# A nanobody against the helix and strand edge of archease

The nanobody covers a patch of archease, from a Euryarchaeota archaeon, where a helix lies beside the exposed edge of a β-sheet. Hydrophobic side chains fill the seam between them, with polar and charged groups around it.

Target sequence: MRYEEIEHTADVGIRAYGRDLDELFVNAAEGMFSLIADLSEVKPVGEIEVRLQGDDLPTLFLRWLGELLYIHETQRFLFSSFDVHVVGRSLEGHARGEAIDKDRHELKLVIKAVTRHGLTVDPEKGIAEVIFDI

Starting nanobody: QVQLQESGGGLVQSGGSLRLSCAASRNIRAFYNAGWYRQAPGNQRELVASISWTGTVLYVDSVKGRFTISRDIAENTVYLQMNSLNPEDTAVYYCKGFDRENGEDSEYWGKGTQVTVSS

Folding the sequences together gives this model.
Amino acid sequence: MRYEEIEHTADVGIRAYGRDLDELFVNAAEGMFSLIADLSEVKPVGEIEVRLQGDDLPTLFLRWLGELLYIHETQRFLFSSFDVHVVGRSLEGHARGEAIDKDRHELKLVIKAVTRHGLTVDPEKGIAEVIFDI
Amino acid sequence: QVQLQESGGGLVQSGGSLRLSCAASRNIRAFYNAGWYRQAPGNQRELVASISWTGTVLYVDSVKGRFTISRDIAENTVYLQMNSLNPEDTAVYYCKGFDRENGEDSEYWGKGTQVTVSS
């Protein structure tokens, strides 16, 4: 299992699984965008390159998801594949997708923010959890 | 009222280079998030490249490796360096700025600059 949806009050979240930090960050991003849209219709014809740092691992995770969400909102872009390399408190990542096409893409949930509520990143257990504001 | 002004367009031969600039009329945060779009005759306006608040850059595959977006926040200017141009790059290029102030989102568009690439 790569990720699963979790319930929290009136909001929604995900629990991501991975054998290492790279996999956790990738699977979390895929899980977040699976809530936003049907990713099977998102062609990987554009790419971002992301370089981020955080004071700690949960902050780095939050910044990873937050940057993707922000680009989605401001550039009207959907991501369907992800690649991440985490070293210490730094991340180099890529995400691929395309501009939103109202005729092809089925949008589902609008995520307003990635929150710190219940935010956990536990590489020893191979899980990460995050709640989204909708 | 913020105004965006593009410059640097023109006529260039295939394989050539151009550098587009987009400047804001006032000091604002419009270029913390900025993008370049283009529109060829008979087509819809399409995203070419963007740069986010954190400096993350996005390129569509048709320009990746040939175009470079950058910005100078202190000068309120965003740039598009276009190398290895081909006739398919012929279009009007528009710059877009995005600003969020007092919880309000604003988009700003330039008037466009023509880029024509001849064979």

All structures and binding outcomes here are computed predictions, not measurements. Numbering is sequential along each chain, without an antibody scheme, and residues are the nanobody's unless marked as the target's.

At the start, CDR2 runs along the strand edge and reaches the helix, where CDR1 and CDR3 also sit. Each step edits the template, meaning the best design so far.

## The seam and the helix face

Step 1 is T56M+K96Y. T56 sits against target I48, V50 and I71 and hydrogen-bonds to target E67, while K96 bonds to the backbone of target T74. Scoring the pair suggests far poorer binding. The variant cannot be placed reliably, though crowding of the seam or loss of either hydrogen bond could be responsible.

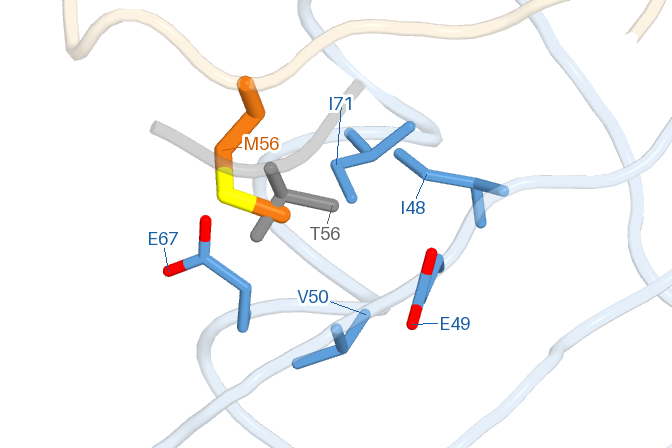
T56M beside target I48, V50, E67 and I71, with the old side chain gray, the new one orange and the target's residues blue. Throughout, dashed lines are the polar contacts of just the one model drawn; the text counts only contacts that most of the models share.

Step 2, N33L+T56S, changes the same threonine along with N33, which rests on target Y70. The prediction is a large improvement, and this becomes the template. L33 spans target Y70, T74 and Q75, while S56 gives up target I71 but keeps the bond to target E67. L47 also gains target Q75, and L58 target F79. Broader nonpolar cover of the helix, an easier fit in the seam, or both may explain it.

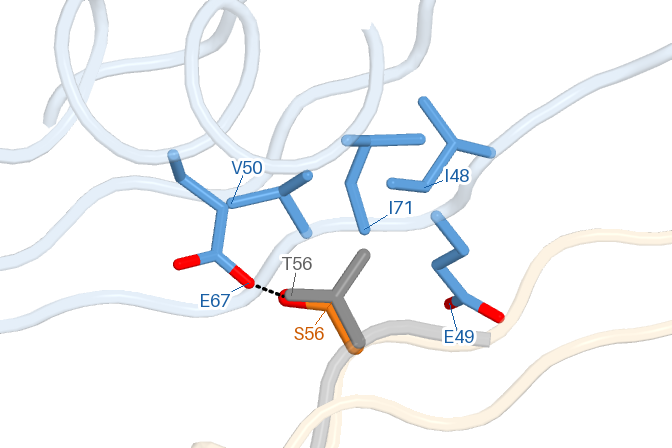
T56S among target I48, V50, E67 and I71.

Step 3 is L58M+R100F. L58 lies against target E47, I48, F77 and F79, and R100 forms a salt bridge with target E73. Carrying these edits, the nanobody is expected to attach far less firmly. No trustworthy pose emerges, so losing the branched leucine and losing the charge remain equally plausible causes.

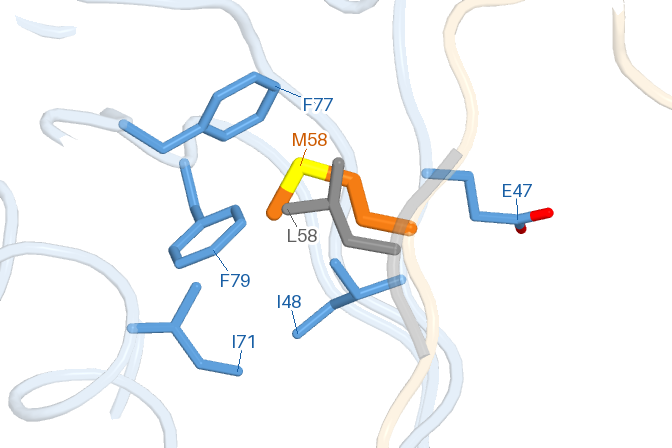
L58M beside target E47, I48, F77 and F79.

For step 4, consider L33Y+L58M, which replaces both that leucine and the one spanning target Y70, T74 and Q75. Relative to the template, predicted affinity is sharply lowered. Y33 misses target Y70, and M58 keeps only target I48 and F77. In the framework, Y37 loses its bond to target Q75 and L47 leaves target Q75 and F77, suggesting that the whole patch seats less well.

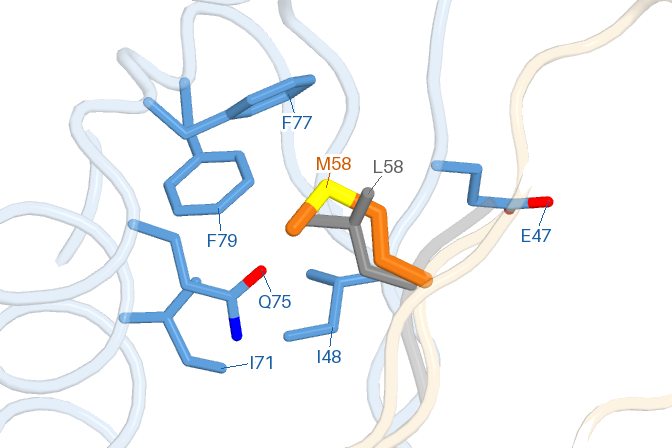
L58M with target I48, Q75, F77 and F79.

Step 5, L33K+S56N, changes the helix-covering leucine and the serine bonded to target E67. Taken as a pair, the edits appear in the model to disfavor binding strongly. Their contacts are uncertain, but burying a lysine's charge or fitting an amide into the seam could each be costly.

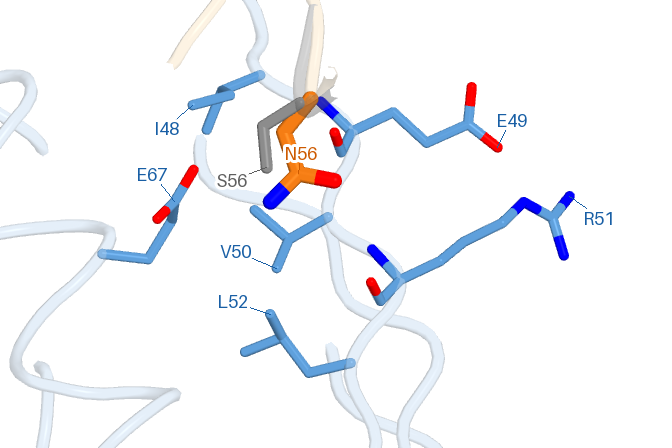
S56N laid onto the template's pose, near target I48, V50, L52 and E67.

Step 6 is L33F+E107W, replacing the leucine over target Y70 and a glutamate salt-bridged to target R76. Scoring suggests much poorer binding, with no dependable placement. The rings may be too bulky, or the lost charge pair may matter.

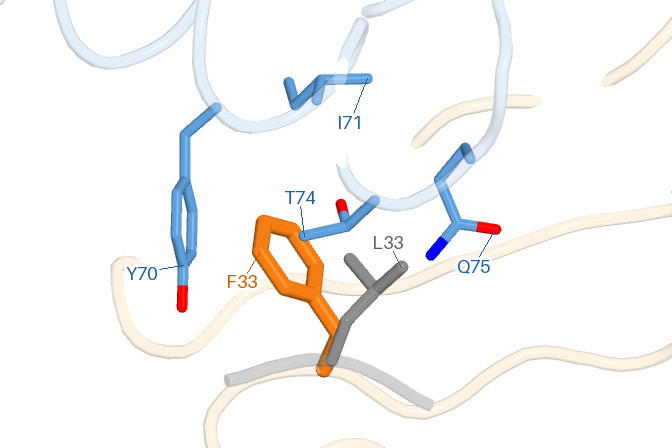
L33F against target Y70, I71, T74 and Q75.

## The strand edge and the end of the helix

Step 7, Y32F+Y59F, removes two hydroxyls. Y32 leans on target Y70, and Y59 pairs backbone to backbone with target E47. The predicted result is a probable wash, so the step 2 template stays. F32 only grazes target Y70, while F59 keeps the main-chain bond. Neither hydroxyl seems to contribute much.

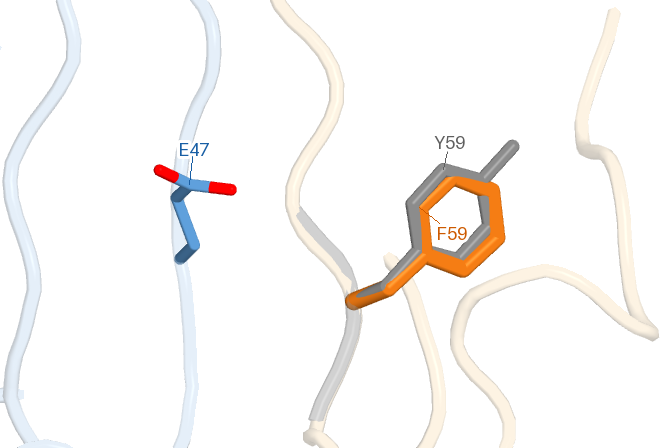
Y59F next to target E47.

Step 8 is G35R+Y59F, repeating the edit opposite target E47 and replacing a glycine that just brushes target Q75. With these, the nanobody is predicted to hold far less firmly, and its pose is unresolved. Since Y59F is tolerated in step 7, the arginine is the likelier cause, perhaps for lack of room.

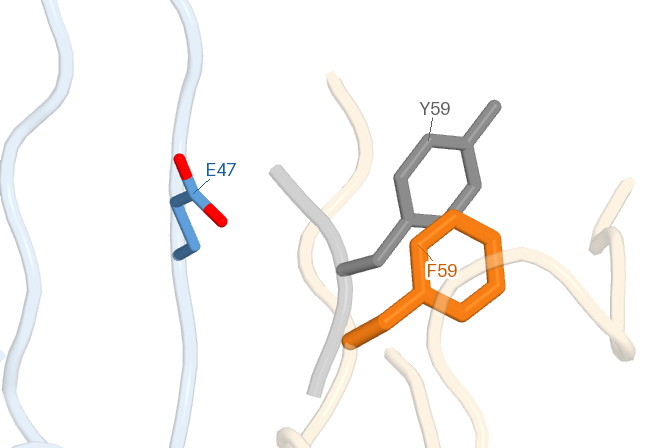
The Y59F edit with target E47.

In step 9, consider A34S+L58R. A34 makes only glancing contact with target Q75, whereas L58 nestles against target I48, F77 and F79. Computed affinity falls far below the template's. No reliable geometry is available, but a charged arginine would plausibly suit that hydrophobic cluster poorly; the serine's share is unknown.

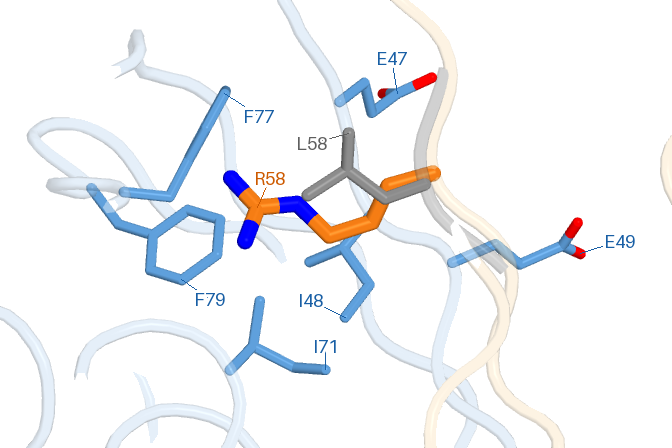
L58R laid onto the template's pose, by target E47, I48, F77 and F79.

Step 10, S50Q+L58F, enlarges that leucine and a serine lying against target Q75. Taken together, the edits are predicted to disfavor binding heavily. The model settles on no convincing complex, so crowding by two larger neighboring side chains is only a guess.

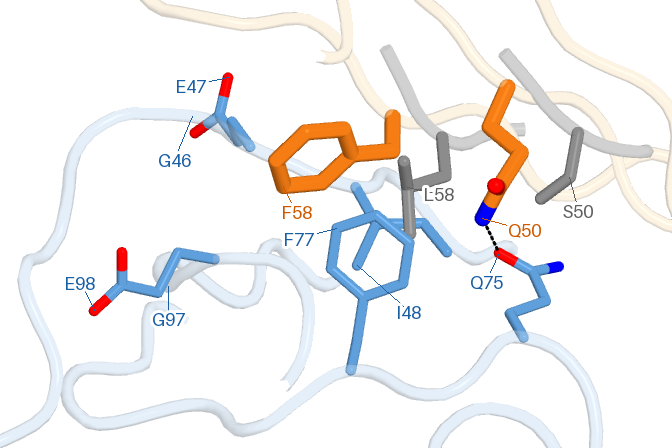
S50Q and L58F near target E47, I48, Q75 and F77.

## CDR3 along the helix rim

Step 11 is F98V+R100V, replacing a ring that rests on target T74 and the arginine paired with target E73. Scoring suggests essentially unchanged binding, and the template stands. V98 scarcely reaches target T74, and V100 only skims target Y70. The salt bridge seems dispensable, as exposed ones often are, although that does not show that the phenylalanine of step 3 is harmless.

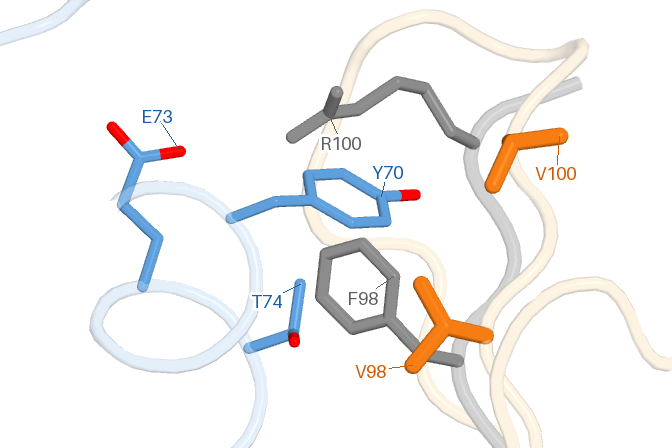
F98V and R100V beside target Y70, E73 and T74.

Step 12, Y32A+F98V, trims the rings touching target Y70 and T74, respectively. In the model this is a probable wash, and it is not carried forward. Both smaller residues still meet their partners. L33 loses target T74, but Y37 closes against target Q75 and D105 gains a hydrogen bond to target Y70, so the rim may compensate by rearranging.

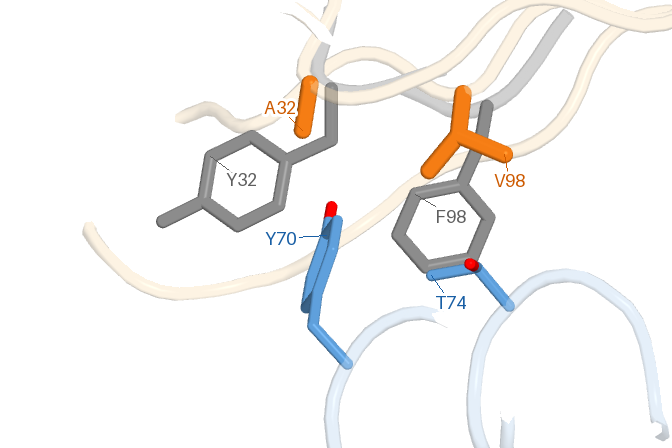
Y32A and F98V with target Y70 and T74.

## The CDR2 tip and the length of the helix

Step 13 is T54Q+D105L. T54 touches and hydrogen-bonds to target E67, while D105 has no steady partner in the template. Carrying both edits, the nanobody is expected to attach more firmly, and this becomes the template. Q54 keeps the hydrogen bond, and L105 lightly brushes target Y70 and T74. These contacts do not clearly explain the gain or assign it to either edit.

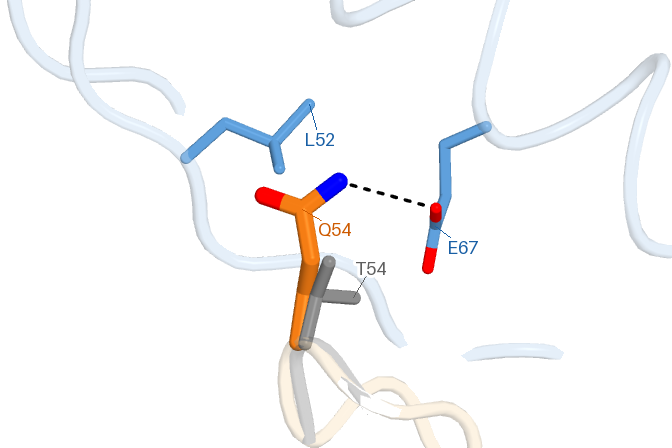
T54Q near target L52 and E67.

For step 14, consider W53D+V57L. W53 makes no consistent contact, and V57 pairs through its backbone with that of target E49. Predicted affinity is raised, and both edits enter the template. L57 keeps the strand pairing, while D53 sits near target E67, a like charge that should be unfavorable. Q54 gains a hydrogen bond to target R63, so a small adjustment of the loop may outweigh the repulsion.

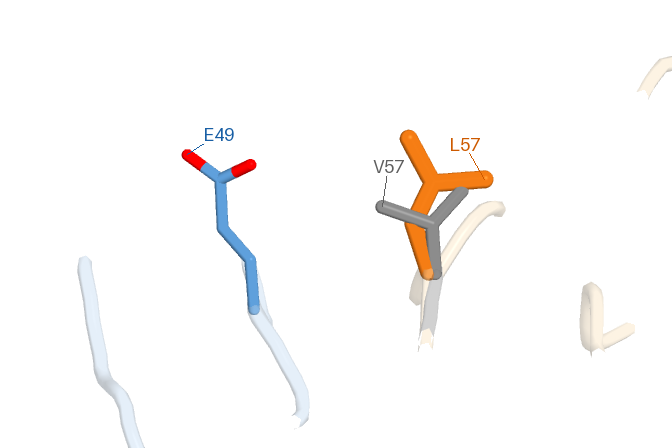
V57L alongside target E49.

Step 15 is K96R+L105V. K96 bonds to the backbone of target T74, and L105 now rests on target Y70. As a pair, the edits appear to disfavor binding in the model, and are not kept. The new arginine retains the bond and adds one to target Q75, and D53 reaches target Y70. However, V105 loses steady contact, and L47, L58 and F98 leave target Q75, F79 and T74, respectively. The lost packing probably outweighs the additions.

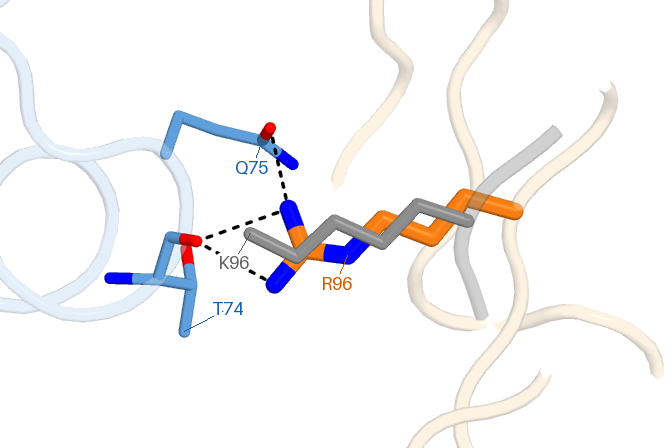
K96R beside target T74 and Q75.

## The whole interface

The best design is that of step 14, carrying N33L+W53D+T54Q+T56S+V57L+D105L. It is predicted to bind far better than the start, with a confidently modelled interface.

Final nanobody: QVQLQESGGGLVQSGGSLRLSCAASRNIRAFYLAGWYRQAPGNQRELVASISDQGSLLYVDSVKGRFTISRDIAENTVYLQMNSLNPEDTAVYYCKGFDRENGELSEYWGKGTQVTVSS

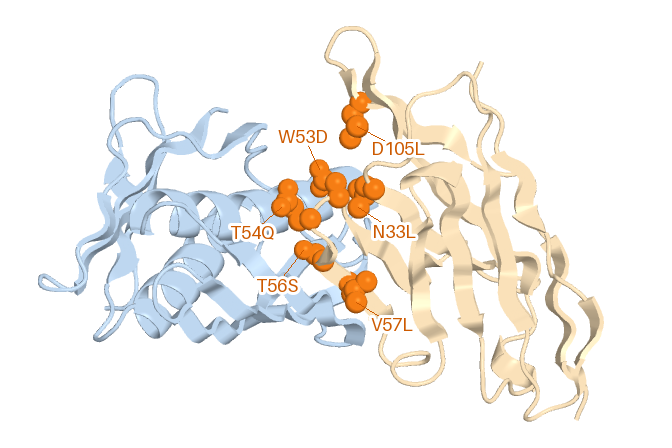
The final complex, with the target pale blue, the nanobody pale orange and side chains that differ from the start as orange spheres.

The predictions favor a binder that follows the strand edge, with the backbones of L57, Y59 and D61 bonded to target E49, E47 and V45. Salt bridges run from D61 to target R96 and from K64 to target E47. Leucine is the favored side chain at 33, over target Y70, T74 and Q75, and at 58, against target I48, F77 and F79. Small hydroxyl residues at 52 and 56 serve target E67, and glutamine at 54 reaches target R63. At the other end of the helix, Y37 bonds to target Q75 and K96 to the backbone of target T74.

Positions 32, 98 and 100 tolerate smaller side chains with little predicted change. The predictions argue against adding bulk or charge at 33, 35, 50, 56 and 58, or exchanging L58 for methionine. Because every edit comes paired with another, that warning is firmer for the central patch as a whole than for any one position.